The target was the Mu-like prophage FluMu N-terminal domain-containing protein from Rodentibacter.

Target sequence: MDETPKPDENEAEKSNAEQVKIESNVIEPVAYSVKLRPIHPQSSYGRAGFRFTKEAETVIDVNDITPDKVILLAEDPWLELIPVCEE

Starting antibody Fv, with heavy (H:) and light (L:) chains each numbered sequentially: VH: EVQLVESGPALVKPTQTLTLTCSFSGFSLDDPTLGISWIRQPPGKALEWLALIKPSESDKYITYSSSLKTRLTISKDTSKSQVVLTMTNMDPVDTATYYCARFYLPSEEPEWALDLWGRGTLVTVSS VL: QPVLTQPPSASGTPGQRVTISCSGSSSNIGRTDVSWYQQVPGTAPKLLIYGNSNRASGVPDRFSGSKSATSASLAISGLQSEDEADYYCAALDISGTLDVVFGGGTKLTVL

Modelled complex:
């Protein structure tokens, strides 16, 4: 009926450190899929050195873009950015 | 020199249709980053946006205030530097100064602005 | 009814710093850039700030803008008597069709 928290806490402490490390580092994108939102008044739109359209996604390899530029794209009102992750 | 000038009737009777013209010079609306917007301001009250046209052939775009869209039509004459707004079924509450302004939305930045305004034209709706 | 909320009035004495707030929602200020317009009584509005914090050409550097979450702020440092005007914030609302939305305006008085 009662669980024994002490063994779980010790495993939890080790697991927590590993889980925290894993959670902070496990899901890394390999690319970003970016598309111009239909509500934007023009057919194409440039940002951070890339150009986007409403009809097709632009896939940007993670090695072709800096983290600062990823933030610019993610915060842009006219763009939809979706991380692409390995399986 | 870049200018916008509003023209139209100073007095309109209730139920009539208002037609306003924005004559502009010093820039071209073939530029897809530019458009013309109409804004009104009742005496002593806040600005209220009415409509936007971006008439570039490759990227034509028209949008209206959601609350007034059934009463508004905005268009551009292809042969003139003029944008026309019509507003149907005028009422005394539509008494306002009507402005046209240049709308700017660059193709490489998220910013936007109404960066140049006409001096406005007062339209009084009264029987 | 204005979509964005501003205080109806603000005041200061010459040399002081005054701020004017502008509150919106996730579909306007939370997504799109804020611009600010100055309207001296009897005149048309003119662009003051665009892109949240960029001054338009000819605007003194004592005017500054900022944005956080769904709110924006216009600050005027070193207040001068010619700053007495109405101030409007604006954004694009993208919850449906693209709409330009304004605040209700703030009348700034220099005492």
């Amino acid at each position: 009926m009662d669980e024994t928290p002490k063994p779980d806490e010790n495993e939890a402490e080790k697991s927590n450190a590993e889980q925290v490390k894993i959670e902070s580092n496990v899901i890394e994108p390999v690319a970003y899929s970016v598309k111009l939102r239909p509500i934007h008044p023009q057919s194409s739109y440039g940002r951070a050195g890339f150009r986007f359209t409403k009809e097709a996604e632009t896939v940007i390899d993670v090695n072709d873009i800096t983290p600062d530029k990823v933030i610019l794209l993610a915060e842009d009102p006219w763009l939809e950015l979706i991380p692409v992750c390995e399986e | 020199e870049v200018q916008l000038v509003e023209s139209g009737p100073a007095l309109v009777k209730p139920t009539q249709t208002l037609t306003l013209t924005c004559s502009f010079s010093g820039f071209s609306l073939d530029d897809p980053t530019l458009g013309i917007s109409w804004i009104r301001q009742p005496p002593g009250k806040a600005l209220e946006w009415l409509a936007l046209i971006k008439p570039s052939e490759s990227d034509k775009y028209i949008t209206y205030s959601s609350s007034l869209k059934t009463r508004l039509t905005i268009s551009k004459d292809t042969s003139k530097s003029q944008v026309v707004l019509t507003m149907t079924n005028m009422d005394p509450v539509d008494t306002a100064t009507y402005y046209c302004a240049r709308f700017y939305l660059p193709s490489e930045e998220p910013e936007w602005a109404l960066d140049l305004w006409g001096r406005g034209t007062l339209v009084t709706v009264s029987s | 009814q204005p979509v964005l909320t501003q205080p109806p009035s603000a005041s200061g004495t010459p040399g002081q710093r005054v701020t004017i707030s502008c509150s919106g929602s996730s579909s306007n200020i939370g997504r799109t850039d804020v611009s600010w317009y100055q309207q001296v009584p009897g005149t048309a509005p003119k662009l003051l700030i665009y892109g949240n914090s960029n001054r338009a050409s000819g605007v003194p550097d004592r005017f500054s803008g900022s944005k956080s979450a769904t709110s924006a702020s216009l600050a005027i440092s070193g207040l001068q008597s010619e700053d007495e005007a109405d101030y409007y914030c604006a954004a694009l609302d993208i919850s449906g069709t693209l709409d330009v939305v304004f605040g209700g305006g703030t009348k700034l008085t220099v005492l």

Nothing was tested at the bench, so all structures and binding effects described here were computational predictions.

## Variant 1: H:P32S

With H:P32S, the modelled interface held level, and the starting design remained the current lead. This CDR-H1 proline had hydrogen-bonded through its backbone to the target's Q42 (target residues carry no prefix). Serine made the same bond. A main-chain contact can survive a change of side chain, which probably explained the tolerance.

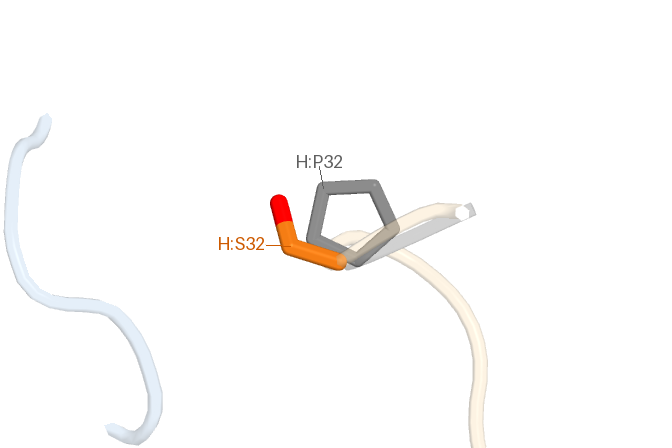
H:P32S, with no target residue near enough to draw; close-ups show the old side chain in gray, the new one in orange and target residues in blue. Dashes in these pictures mark polar contacts in a single prediction; the description keeps to bonds found in a majority of the models.

## Variant 2: L:L92W

The L:L92W variant scored below the current lead and was dropped. In CDR-L3, the leucine had rested against W78, in a target loop. With tryptophan, the antibody could not be placed reliably, so no new contacts could be read. The much larger indole may have crowded the space beside W78.

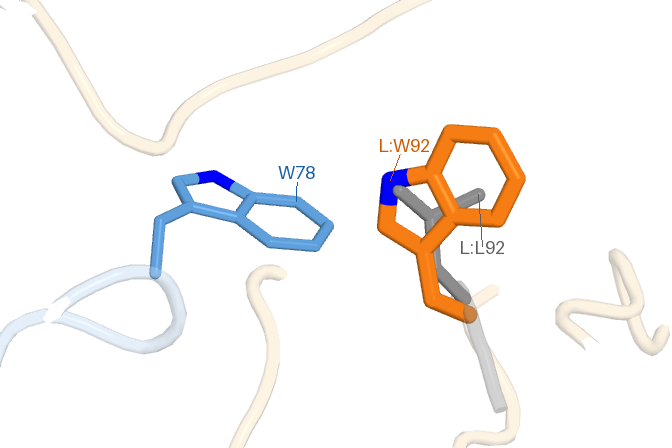
L:L92W beside target W78, with the variant overlaid on the earlier design's pose.

## Variant 3: H:P110S and L:T97I

When H:P110S and L:T97I were made together, the modelled interface deteriorated sharply, and neither was kept. H:P110 in CDR-H3 had lain against R47 and P77, whereas L:T97 in CDR-L3 had only grazed I39. The variant had no dependable pose. Losing the proline's packing and rigidity was a plausible cause, but the two edits could not be judged separately.

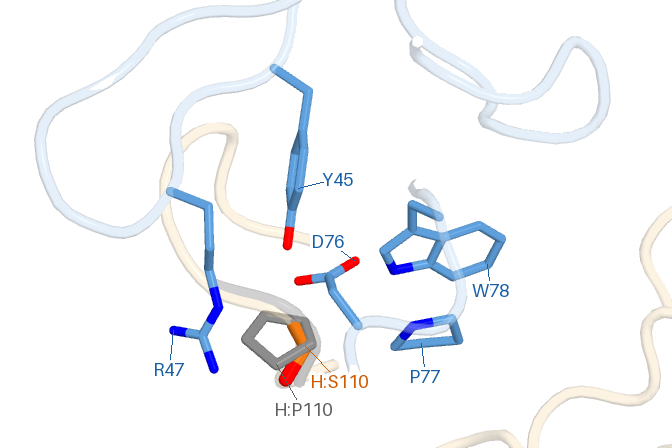
H:P110S with target Y45, R47, D76, P77 and W78.

## Variant 4: H:S107Y

H:S107Y scored on a par with the current lead and was not adopted. The CDR-H3 serine had formed a main-chain hydrogen bond with G46, on a target strand. Tyrosine preserved that bond and also leaned against Q42. There was evidently room for a ring, but the extra packing brought no predicted benefit.

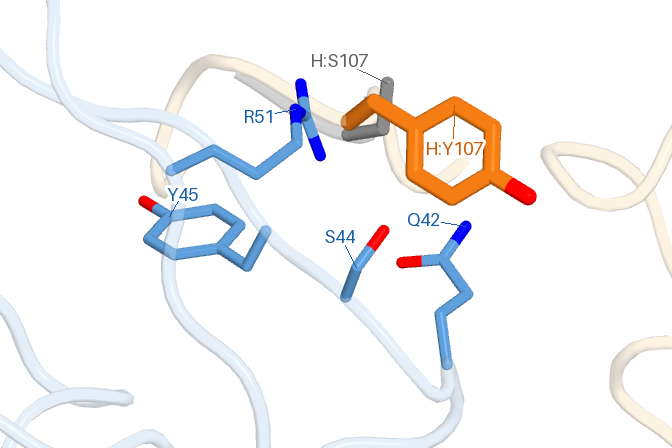
H:S107Y with target Q42, S44, Y45 and R51.

## Variant 5: H:E108D

Shortening the acid through H:E108D left the modelled interface essentially unchanged, so the current lead stood. This CDR-H3 glutamate had contacted G46 and formed a salt bridge with R51. Aspartate, one methylene shorter, stayed against G46 but lost the bridge. That particular ion pair therefore seemed to contribute little.

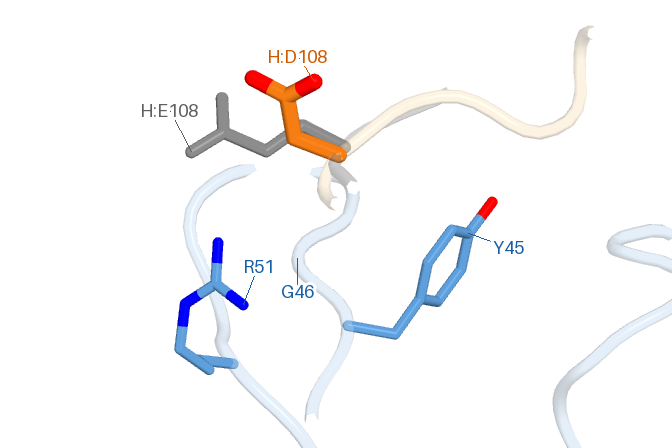
H:E108D with target Y45, G46 and R51.

## Variant 6: H:S107D

With H:S107D, the modelled interface improved greatly, and this variant became the current lead. In place of serine's main-chain bond, the aspartate side chain hydrogen-bonded to the G46 backbone and formed a salt bridge with R51.

Other contacts shifted too. The H:E108 backbone gained hydrogen bonds to G46 and R47, and the H:P55 backbone gained one to Q42, while H:D59 let go of Q42 and S43. Since tyrosine had gained nothing here, the likely advantage was a short carboxylate able to engage both the strand and the arginine.

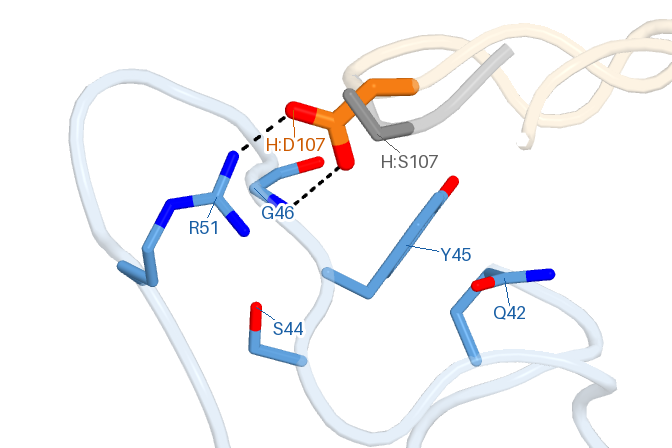
H:S107D with target Q42, S44, Y45, G46 and R51.

## Variant 7: H:P110E

The H:P110E variant scored far below the current lead and was discarded. The proline's contacts with R47 and P77 gave way to a complex with no trustworthy pose. Glutamate might have paired with R47, but it also brought negative charge toward D76. Because the serine-containing variant had also fared badly, the simpler inference was that this spot needed proline's compact ring and its restraint on the loop.

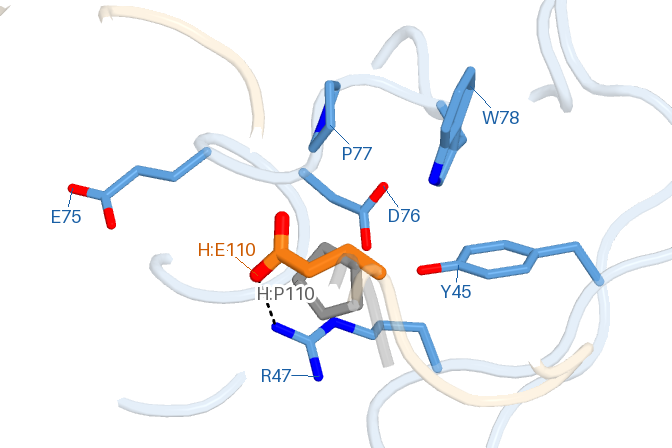
H:P110E with target Y45, R47, E75, D76, P77 and W78.

## Variant 8: H:Y61F

After H:Y61F, the modelled interface deteriorated, and tyrosine was retained. In CDR-H2, it had sat against P41 and hydrogen-bonded to the I39 backbone. Phenylalanine, lacking the hydroxyl, kept only the packing.

H:D59 regained its bonds to S43, H:P55 lost its bond to Q42, and H:E108 lost its main-chain bond to G46. H:D107 now held G46 through its backbone instead of its side chain. With so much rearranged, the decline could not be assigned to the missing hydroxyl bond alone.

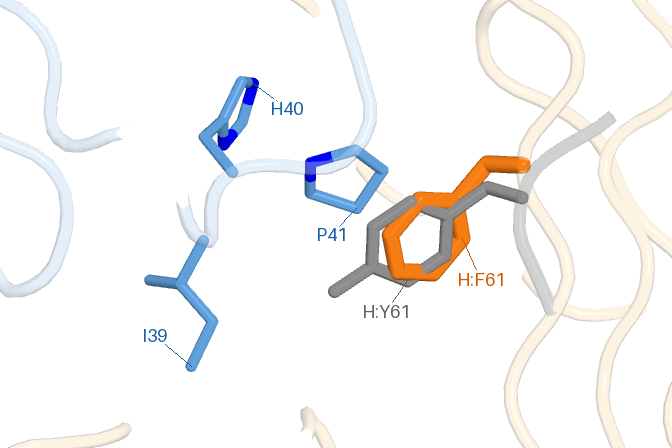
H:Y61F with target I39, H40 and P41.

## Variant 9: H:K54M and H:E109S

Combining H:K54M with H:E109S gave a variant that scored above the current lead, and both edits were carried forward. In CDR-H2, methionine lay against P41 as lysine had. In CDR-H3, serine kept glutamate's backbone hydrogen bond to Y45 but gave up the salt bridge with R47.

An uncharged chain may have suited the nonpolar P41 ring better. However, no added contact accounted for the gain, and neither edit could take individual credit.

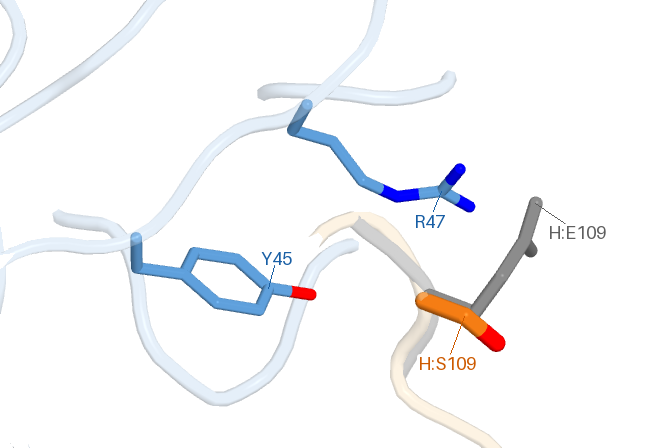
H:E109S with target Y45 and R47.

## Variant 10: H:L105H

H:L105H scored below the current lead and was set aside. The CDR-H3 leucine had nestled among H40, P41 and W78. Histidine kept those partners and added a hydrogen bond to H40. Elsewhere, H:M54 reached Q42, H:Y61 reached H40, and H:E108 bonded to the R47 backbone.

The added contacts did not explain the decline. One possibility was that burying a polar imidazole among these rings cost more than its hydrogen bond returned.

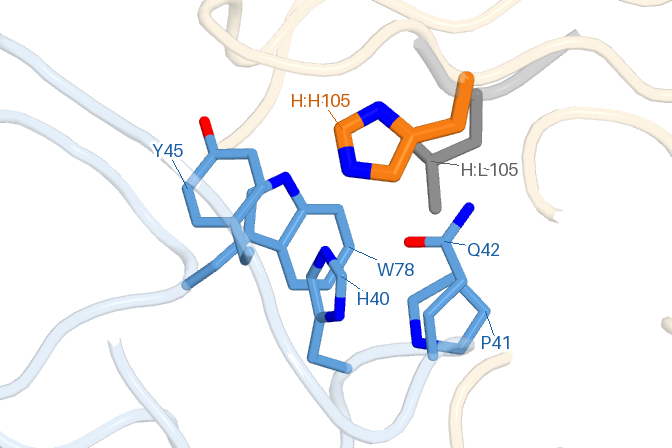
H:L105H with target H40, P41, Q42, Y45 and W78.

## Variant 11: H:Y61P and H:S109R

The pair H:Y61P and H:S109R made no appreciable difference to the modelled interface, and the current lead was kept. Proline lost tyrosine's hold on I39 and P41, while arginine preserved the backbone bond to Y45. H:S58 gained a hydrogen bond to Q42, H:D59 bonded to the P41 backbone and touched the target's K54, and L:I94 slipped off W78.

The new CDR-H2 contacts may have compensated for the tyrosine. In this combination, at least, its bond to I39 was dispensable.

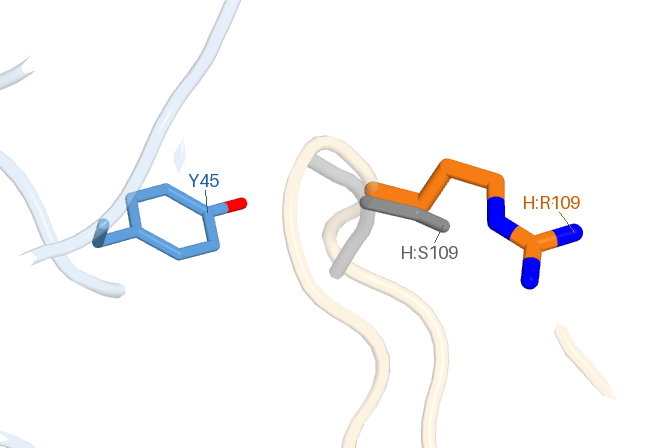
H:S109R with target Y45.

## Variant 12: L:L92V

L:L92V scored about level with the current lead and went no further. The shorter valine only brushed W78, and neighbouring L:I94 also lost its contact with that ring. Set beside the tryptophan variant, this suggested that the position tolerated a smaller hydrophobic side chain more readily than a much larger one.

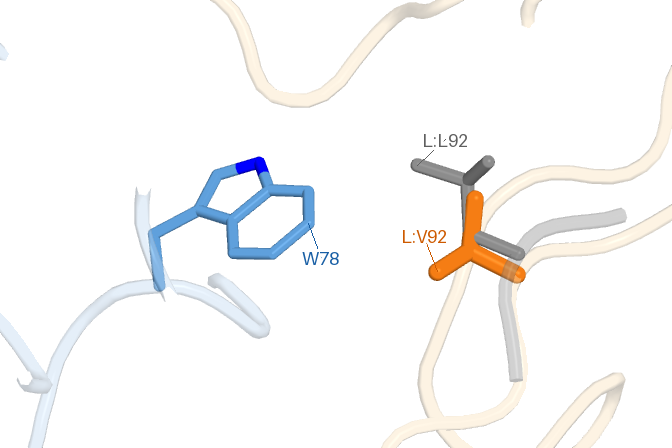
L:L92V beside target W78.

## Variant 13: H:E108S

The modelled interface neither improved nor deteriorated with H:E108S, so glutamate stayed. In the current lead it had lain against G46 and shared a main-chain hydrogen bond with it. Serine merely skimmed Y45, G46 and R47, while H:D107 switched from a side-chain to a main-chain bond with G46. As with aspartate earlier, the identity of H:108 appeared to matter little.

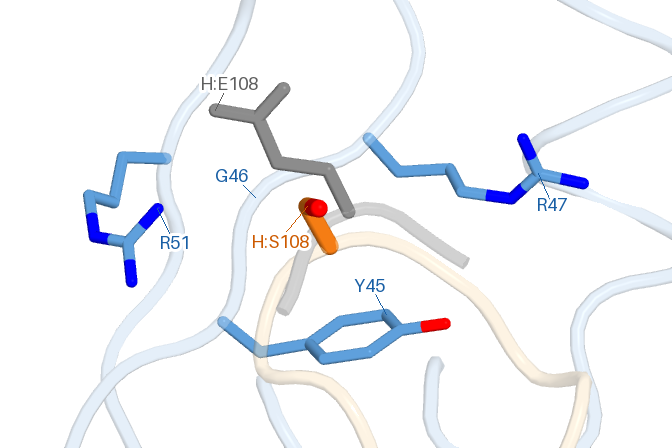
H:E108S with target Y45, G46, R47 and R51.

## Variant 14: H:S56R

Introducing H:S56R produced a score much like the current lead's, and the edit was not taken up. The CDR-H2 serine had been at the fringe of P41 and Q42. Arginine reached the P41 backbone with a hydrogen bond, but also placed positive charge near the target's K54. The attraction and repulsion may have cancelled.

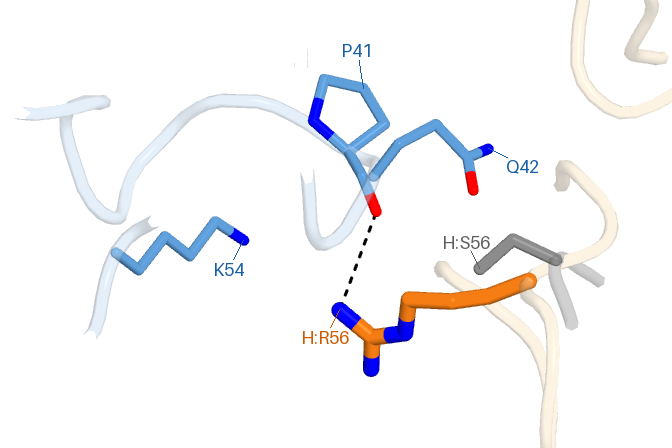
H:S56R with target P41, Q42 and K54.

## Variant 15: H:Y61N and L:G96Q

Together, H:Y61N and L:G96Q left the modelled interface about where it was, and neither was retained. Asparagine made no lasting contact where tyrosine had engaged I39 and P41. In CDR-L3, glutamine touched I39 as lightly as glycine had, and L:L98 lost its contact with I39.

The contacts did not explain why losing the whole ring was tolerated when phenylalanine had scored lower. Both the asparagine and proline variants carried a second edit and came from a later lead, which limited the comparison.

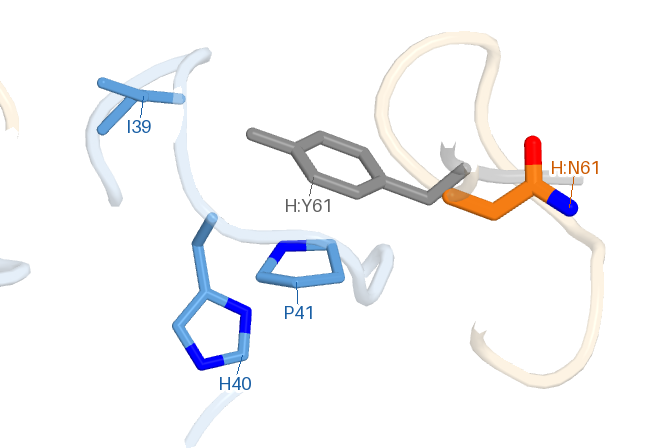
H:Y61N with target I39, H40 and P41.

## Variant 16: H:S109D

H:S109D scored roughly the same as the current lead and did not replace it. Aspartate kept the backbone bond to Y45, added a main-chain bond with G46 and restored a salt bridge to R47. H:D107 traded its side-chain bond to G46 for backbone bonds to G46 and R51, and H:E108 lost its bond to G46. Hydrogen bonds were largely redistributed, and charge pairing with R47 gave no net predicted gain.

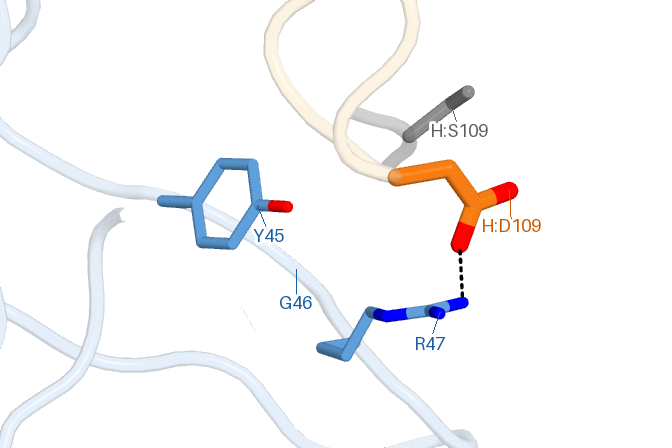
H:S109D with target Y45, G46 and R47, with the old binder overlaid on the new pose.

## The final design

The best design was variant 9, carrying H:K54M, H:S107D and H:E109S. It scored far above the start, and its interface was predicted with confidence.

Final sequence: VH: EVQLVESGPALVKPTQTLTLTCSFSGFSLDDPTLGISWIRQPPGKALEWLALIMPSESDKYITYSSSLKTRLTISKDTSKSQVVLTMTNMDPVDTATYYCARFYLPDESPEWALDLWGRGTLVTVSS VL: QPVLTQPPSASGTPGQRVTISCSGSSSNIGRTDVSWYQQVPGTAPKLLIYGNSNRASGVPDRFSGSKSATSASLAISGLQSEDEADYYCAALDISGTLDVVFGGGTKLTVL

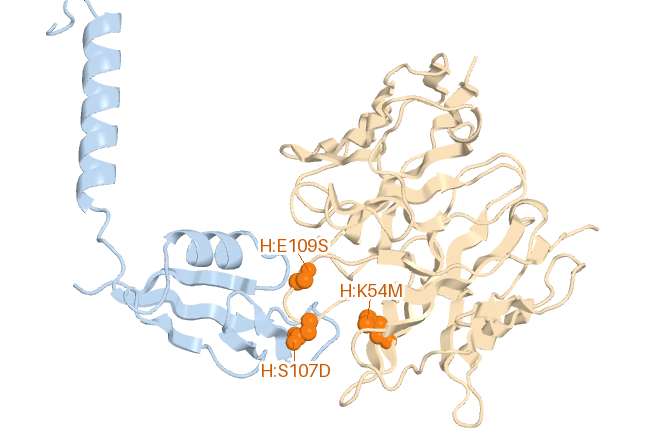
The whole final complex, with the target in pale blue, the binder in pale orange and side chains differing from the start as orange spheres.

## What the predictions favored

Along the target strand, the predictions favored aspartate at H:107, engaging G46 and R51, and proline at H:110, against R47 and P77. Between them, H:108 and H:109 relied largely on backbone bonds and accepted varied side chains. Salt bridges from those positions appeared optional, so the placement of an acid seemed to matter more than its mere presence.

Around I39, P41 and W78, the preferred design used medium-sized nonpolar side chains: leucine at H:105, leucine at L:92 (where valine was tolerated), and the unedited L:I94 and L:L98. Methionine at H:54 covered P41, though its benefit was seen only alongside H:E109S. Tyrosine at H:61 was favored over phenylalanine without being indispensable.

The predictions argued against replacing H:P110, putting tryptophan at L:92 or burying histidine at H:105. Extra contacts from tyrosine at H:107 or arginine at H:56 offered no expected gain in binding.